# Fitting a minibinder to a MerR-type protein

How does a small protein grip a long helical surface where greasy side chains lie among charges and amides? It has to cover the hydrocarbon while leaving the polar groups a partner or access to water. That is the problem posed by our target, a bacterial HTH MerR-type domain-containing protein. The structures and binding outcomes here are all predictions, with no measurements behind them.

The target: MATRRKPDQKFVMISVVAERYSIHPQTLRLYEREGLIKPARSAGNTRLYDEEAIRRLEIILTLTRDLGVHLAGVEVILNMREQMERMQGEVDRLLEFVKRQAEERRADPNRQHALVRLHSGPLSKVR

The starting binder: MDAEIVRELRRAKRRFLSRLQSLASSYVARIRAANGRAVAVFRRYARALEAYIERRFREVLREL

The binder has two helices and 64 residues, so any higher residue number belongs to the target. Each step makes several replacements in the reference, the best design so far.

## Step 1: Positions 27, 37 and 49

With histidine in place of Tyr27, alanine in place of Arg37 and phenylalanine in place of Leu49, the design is predicted to bind worse. Histidine keeps the tyrosine's partners and adds a hydrogen bond to target Gln83, while the other two positions keep their neighbours. The cost may lie elsewhere: binder Phe42 loses Met84, and Ile53 loses Val91.

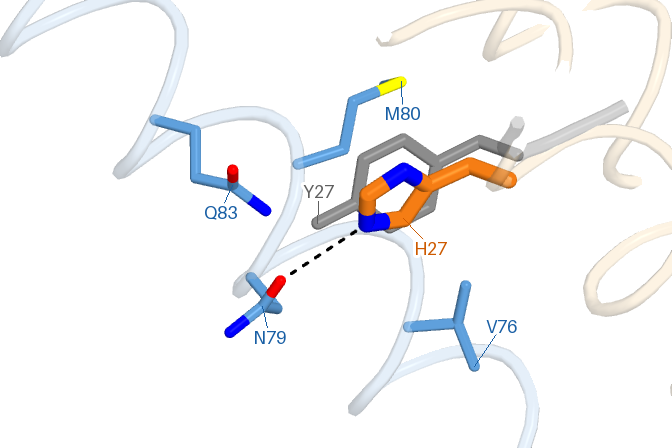
Histidine (orange) in place of Tyr27 (gray), with target Val76, Asn79, Met80 and Gln83 (blue). Here and below, any dashes link polar atoms that lie close in one sampled model; a bond that most other predictions lack is treated as absent in the text.

## Step 2: Positions 41, 45 and 57

Serine in place of Val41, lysine in place of Tyr45 and tryptophan in place of Phe57 make the modelled interaction far weaker. The original residues cover target Leu63, Met80, Arg81, Val91 and Leu95. No reliable arrangement emerges for the variant, so we have no new contacts to interpret.

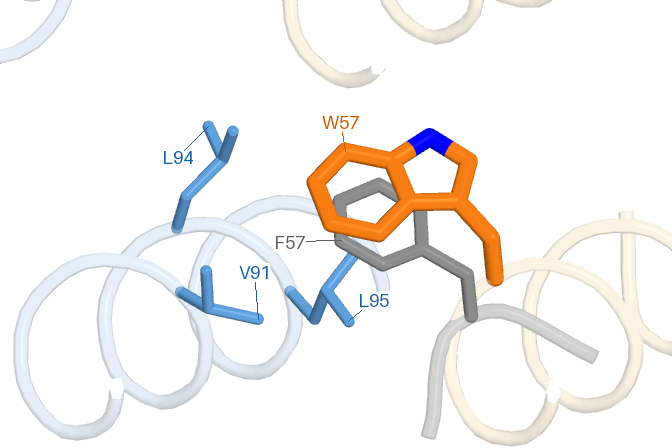
Tryptophan in place of Phe57, with target Val91, Leu94 and Leu95.

## Step 3: Positions 8, 41 and 52

Next come aspartate in place of Glu8, leucine in place of Val41 and asparagine in place of Tyr52, and the design badly underperforms in silico. Position 8 still meets target Leu118, but Leu41 only grazes target Leu63. The short asparagine gives up tyrosine's packing and its hydrogen bond to Asp92, a plausible part of the cost.

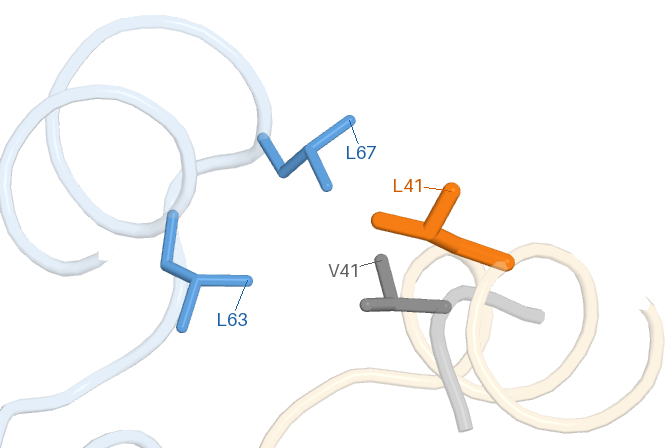
Leucine in place of Val41, with target Leu63 and Leu67.

## Step 4: Positions 8, 57 and 60

Lysine in place of Glu8, isoleucine in place of Phe57 and threonine in place of Val60 leave predicted binding about the same. Position 8 leaves target Leu118, and position 57 loses Val91 and merely brushes Leu95. Threonine, shaped like valine, keeps Leu95 and Lys99. This end of the interface seems to have some slack.

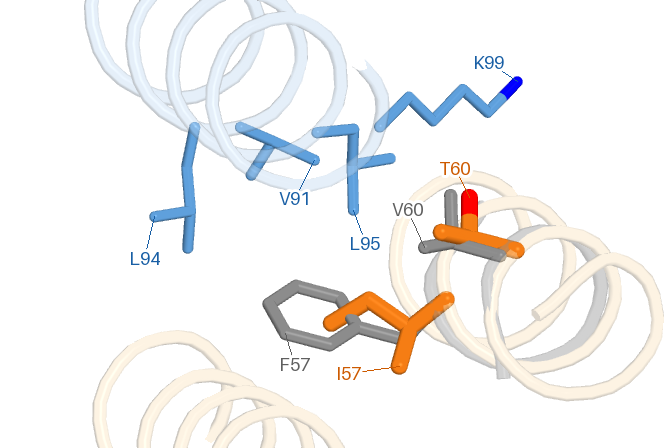
Threonine in place of Val60 and isoleucine in place of Phe57, with target Val91, Leu95 and Lys99.

## Step 5: Positions 9, 42 and 57

Together, proline in place of Leu9, tyrosine in place of Phe42 and leucine in place of Phe57 are predicted to destabilize the complex severely. The variant cannot be placed with confidence. Proline may disrupt the first helix where leucine meets target Val98, and tyrosine's hydroxyl may sit poorly against Met80 and Met84.

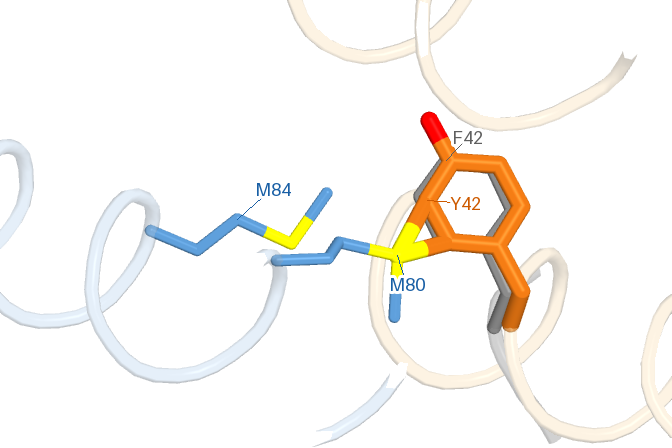
Tyrosine in place of Phe42, with target Met80 and Met84.

## Step 6: Positions 30, 35 and 56

With lysine in place of Arg30, aspartate in place of Asn35 and lysine in place of Arg56, the design is predicted to bind more tightly. Neither lysine makes much contact. In the binder's loop, position 35 keeps target Val69 but moves its hydrogen bond from the backbone of Gly68 to that of His70, against which it also rests. Binder Arg37 takes over Gly68, and Ala34 reaches Ala72. A better fit between the loops may explain the gain, and all three replacements enter the reference.

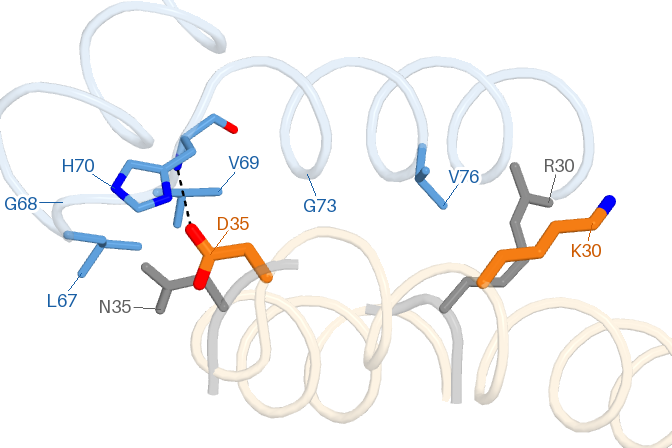
Aspartate in place of Asn35 and lysine in place of Arg30, with target Gly68, Val69, His70 and Val76.

## Step 7: Positions 20, 27 and 46

Phenylalanine in place of Leu20, isoleucine in place of Tyr27 and histidine in place of Ala46 give a design predicted to bind far worse. The tyrosine spans target Val76, Asn79, Met80 and Gln83, hydrogen bonding to the last; isoleucine retains only Met80. Phe20 adds Met84, apparently without compensating, and His46 hardly engages.

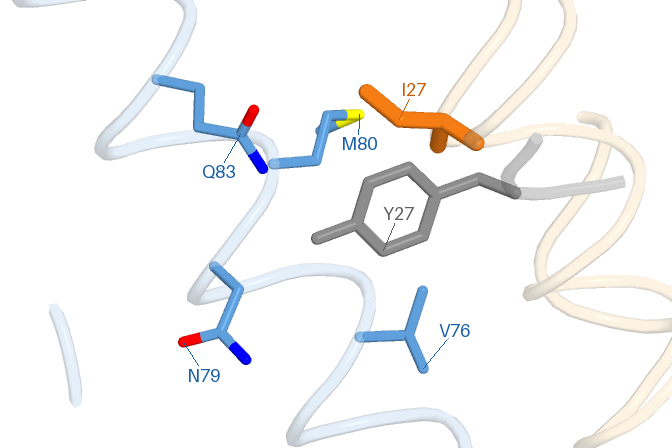
Isoleucine in place of Tyr27, with target Val76, Asn79, Met80 and Gln83.

## Step 8: Positions 20, 38 and 45

Put arginine in place of Leu20, isoleucine in place of Ala38 and isoleucine in place of Tyr45, and the modelled interaction gets weaker. Ile38 keeps the same partners, and position 45 trades target Ile77 for Met84. Arginine loosens the contact with Met87, perhaps because a charge suits this methionine patch poorly.

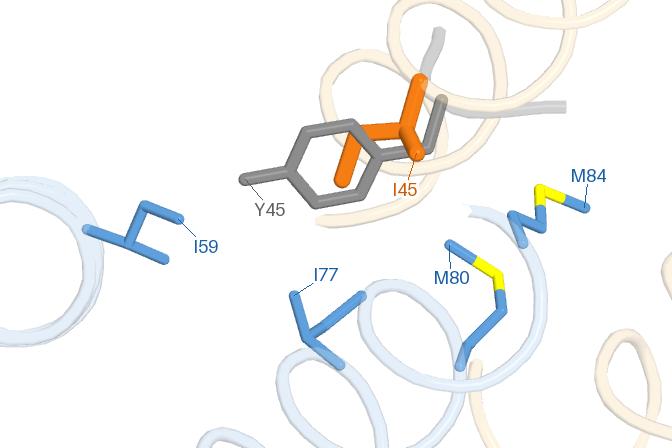
Isoleucine in place of Tyr45, with target Ile77, Met80 and Met84.

## Step 9: Positions 2, 20 and 57

A design with tryptophan in place of Asp2, tyrosine in place of Leu20 and methionine in place of Phe57 is predicted to bind much more weakly. Position 2 exchanges a salt bridge with target Arg105 for contact with Ala102, and position 57 loses Val91. Tyr20 reaches Met84 as binder Leu23 and Phe42 lose it, which suggests crowding.

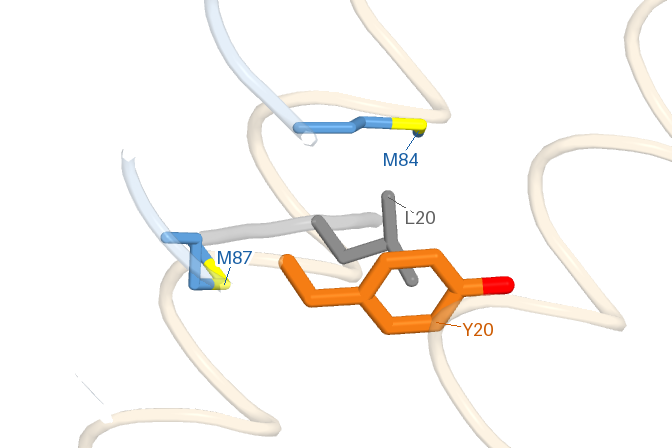
Tyrosine in place of Leu20, with target Met84 and Met87.

## Step 10: Positions 27, 42 and 45

The combination of histidine in place of Tyr27, leucine in place of Phe42 and aspartate in place of Tyr45 underperforms in silico. Position 27 loses target Gln83, and position 42 shifts from Met84 to Ile77. Aspartate forms a salt bridge with Arg81, which may not repay the loss of tyrosine's cover over Ile77 and Met80.

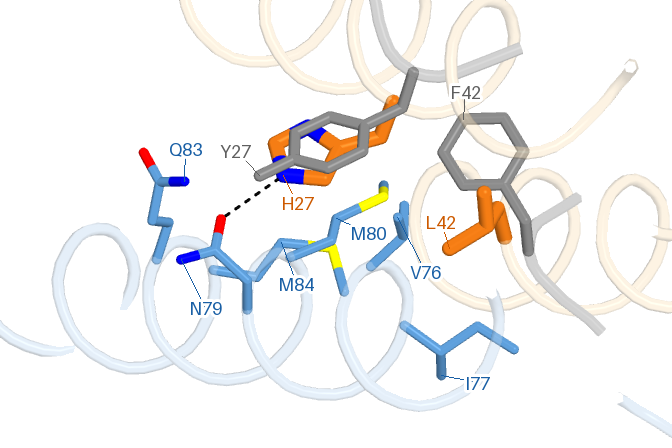
Histidine in place of Tyr27 and leucine in place of Phe42, with target Val76, Ile77, Met80 and Gln83.

## Step 11: Positions 16, 52 and 57

Threonine in place of Phe16, glutamine in place of Tyr52 and tryptophan in place of Phe57 are predicted to destabilize the complex greatly. Phe16 lies across target Met87, Glu90 and Val91, a patch threonine scarcely reaches. Glutamine loses the hydrogen bond to Asp92. Tryptophan adds Leu94 and binder Lys56 pairs with Asp92, but the two missing rings seem to matter more.

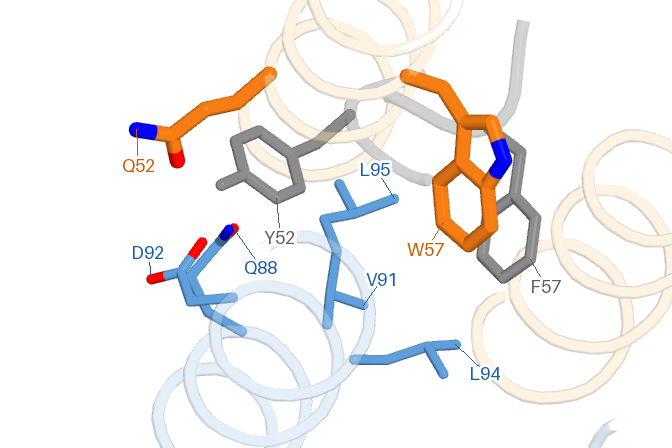
Tryptophan in place of Phe57 and glutamine in place of Tyr52, with target Gln88, Asp92, Leu94 and Leu95.

## Step 12: Positions 27, 37 and 49

With glutamine in place of Tyr27, phenylalanine in place of Arg37 and valine in place of Leu49, the modelled interaction gets much weaker. Each gives something up. Glutamine holds only target Val76, phenylalanine cannot make arginine's hydrogen bonds to Gly68 and His70, and valine falls short of Met87.

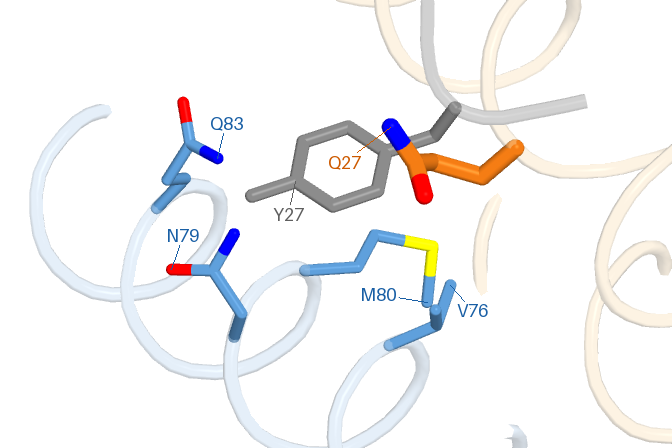
Glutamine in place of Tyr27, with target Val76, Asn79, Met80 and Gln83.

## Step 13: Positions 23, 31 and 57

Now take valine in place of Leu23, tyrosine in place of Ile31 and leucine in place of Phe57: this design is predicted to bind far worse. Tyrosine adds target Gly73 to its contact with Val76. Both smaller residues withdraw, valine from Gln83 and Met84 and leucine from Val91 and Leu95, so thinner packing is a possible cause.

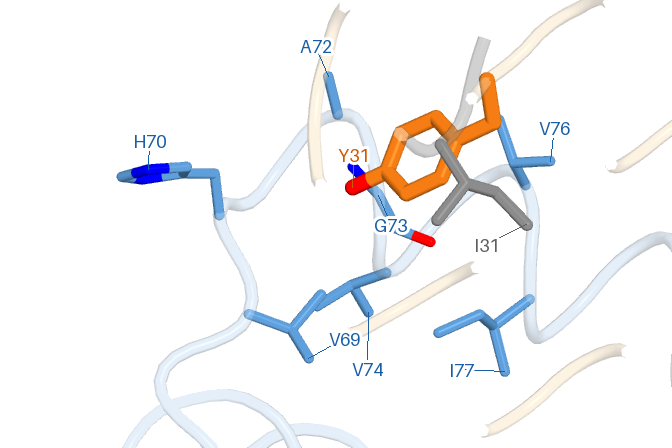
Tyrosine in place of Ile31, with target Val69, Gly73, Val76 and Ile77.

## Step 14: Positions 37, 42 and 49

The combination of alanine in place of Arg37, leucine in place of Phe42 and phenylalanine in place of Leu49 outperforms the reference in silico and succeeds it. Alanine trades hydrogen bonds for contact with target Val69. Leucine keeps Met80 and shifts from Met84 to Ile77, while phenylalanine offers Met84, Met87 and Gln88 a broad ring, often a good partner for methionine.

All three appear in step 1 or step 10, always alongside His27. That casts suspicion on the histidine, although other differences prevent a clean comparison.

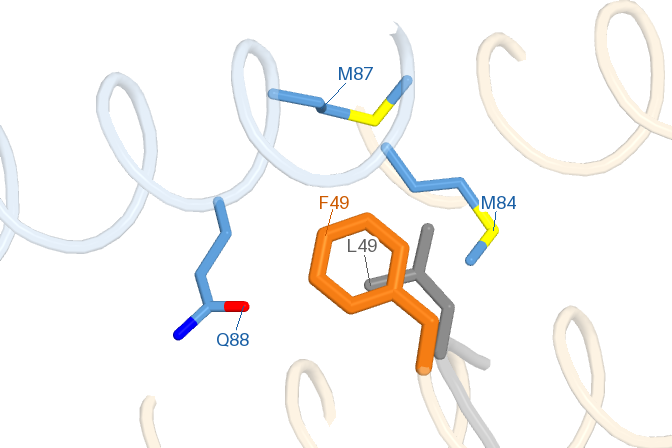
Phenylalanine in place of Leu49, with target Met84, Met87 and Gln88.

## Step 15: Positions 16, 57 and 60

With leucine in place of Phe16, histidine in place of Phe57 and tryptophan in place of Val60, the design is predicted to bind more weakly. Leucine keeps only target Met87, and histidine finds no lasting partner. Tryptophan gains Val91 and Leu94 but leaves Lys99. As in step 11, removing the ring at 16 may be costly.

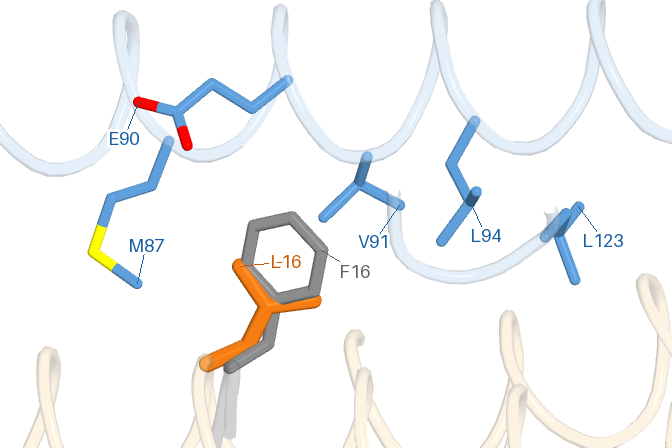
Leucine in place of Phe16, with target Met87, Glu90 and Val91.

## Step 16: Positions 8, 15 and 26

Glycine in place of Glu8, glutamate in place of Arg15 and arginine in place of Ser26 leave the modelled interaction essentially unchanged, and the reference stands. Positions 15 and 26 have no persistent target partner before or after, and position 8's contact with Leu118 again looks dispensable.

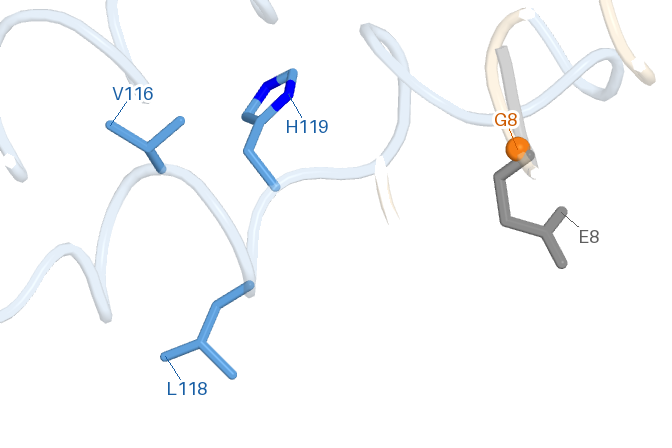
Glycine in place of Glu8, with target Val116, Leu118 and His119.

## What this target wants

The best design comes from step 14 and is predicted to bind far better than the start. It carries Lys30, Asp35, Ala37, Leu42, Phe49 and Lys56.

Its sequence: MDAEIVRELRRAKRRFLSRLQSLASSYVAKIRAADGAAVAVLRRYARAFEAYIERKFREVLREL

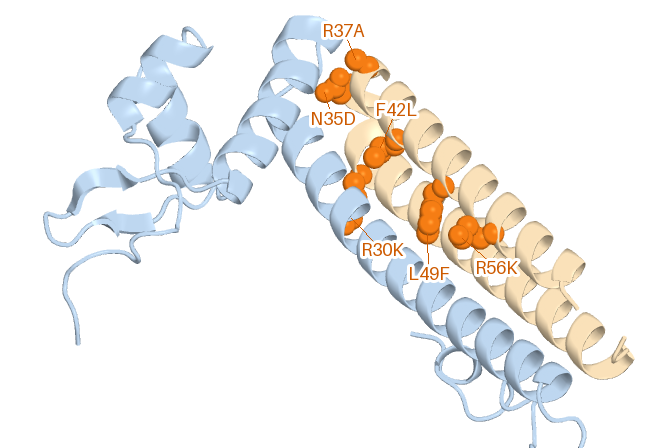
The final complex, with the target pale blue, the binder pale orange and side chains that differ from the start as orange spheres.

Because replacements come in groups, lessons about single positions are inferences. The predictions favor broad hydrophobic cover from target Val76 to Val91, supplied by binder rings at 16, 27, 45 and 49 and leucines at 23 and 42. At the loop, they favor Asp35 bonded to the target's His70 backbone and a small Ala37 against Val69. They also favor keeping polar partners along the edges: binder Tyr52 with Asp92, Arg19 with Glu90, and Asp2 with Arg105.

Position 8 appears permissive, and the target's Leu95 region tolerates isoleucine at 57 with threonine at 60. The predictions argue against shrinking Phe16, Tyr27, Tyr45 or Tyr52, putting a ring or a charge at 20, and placing proline within the first helix.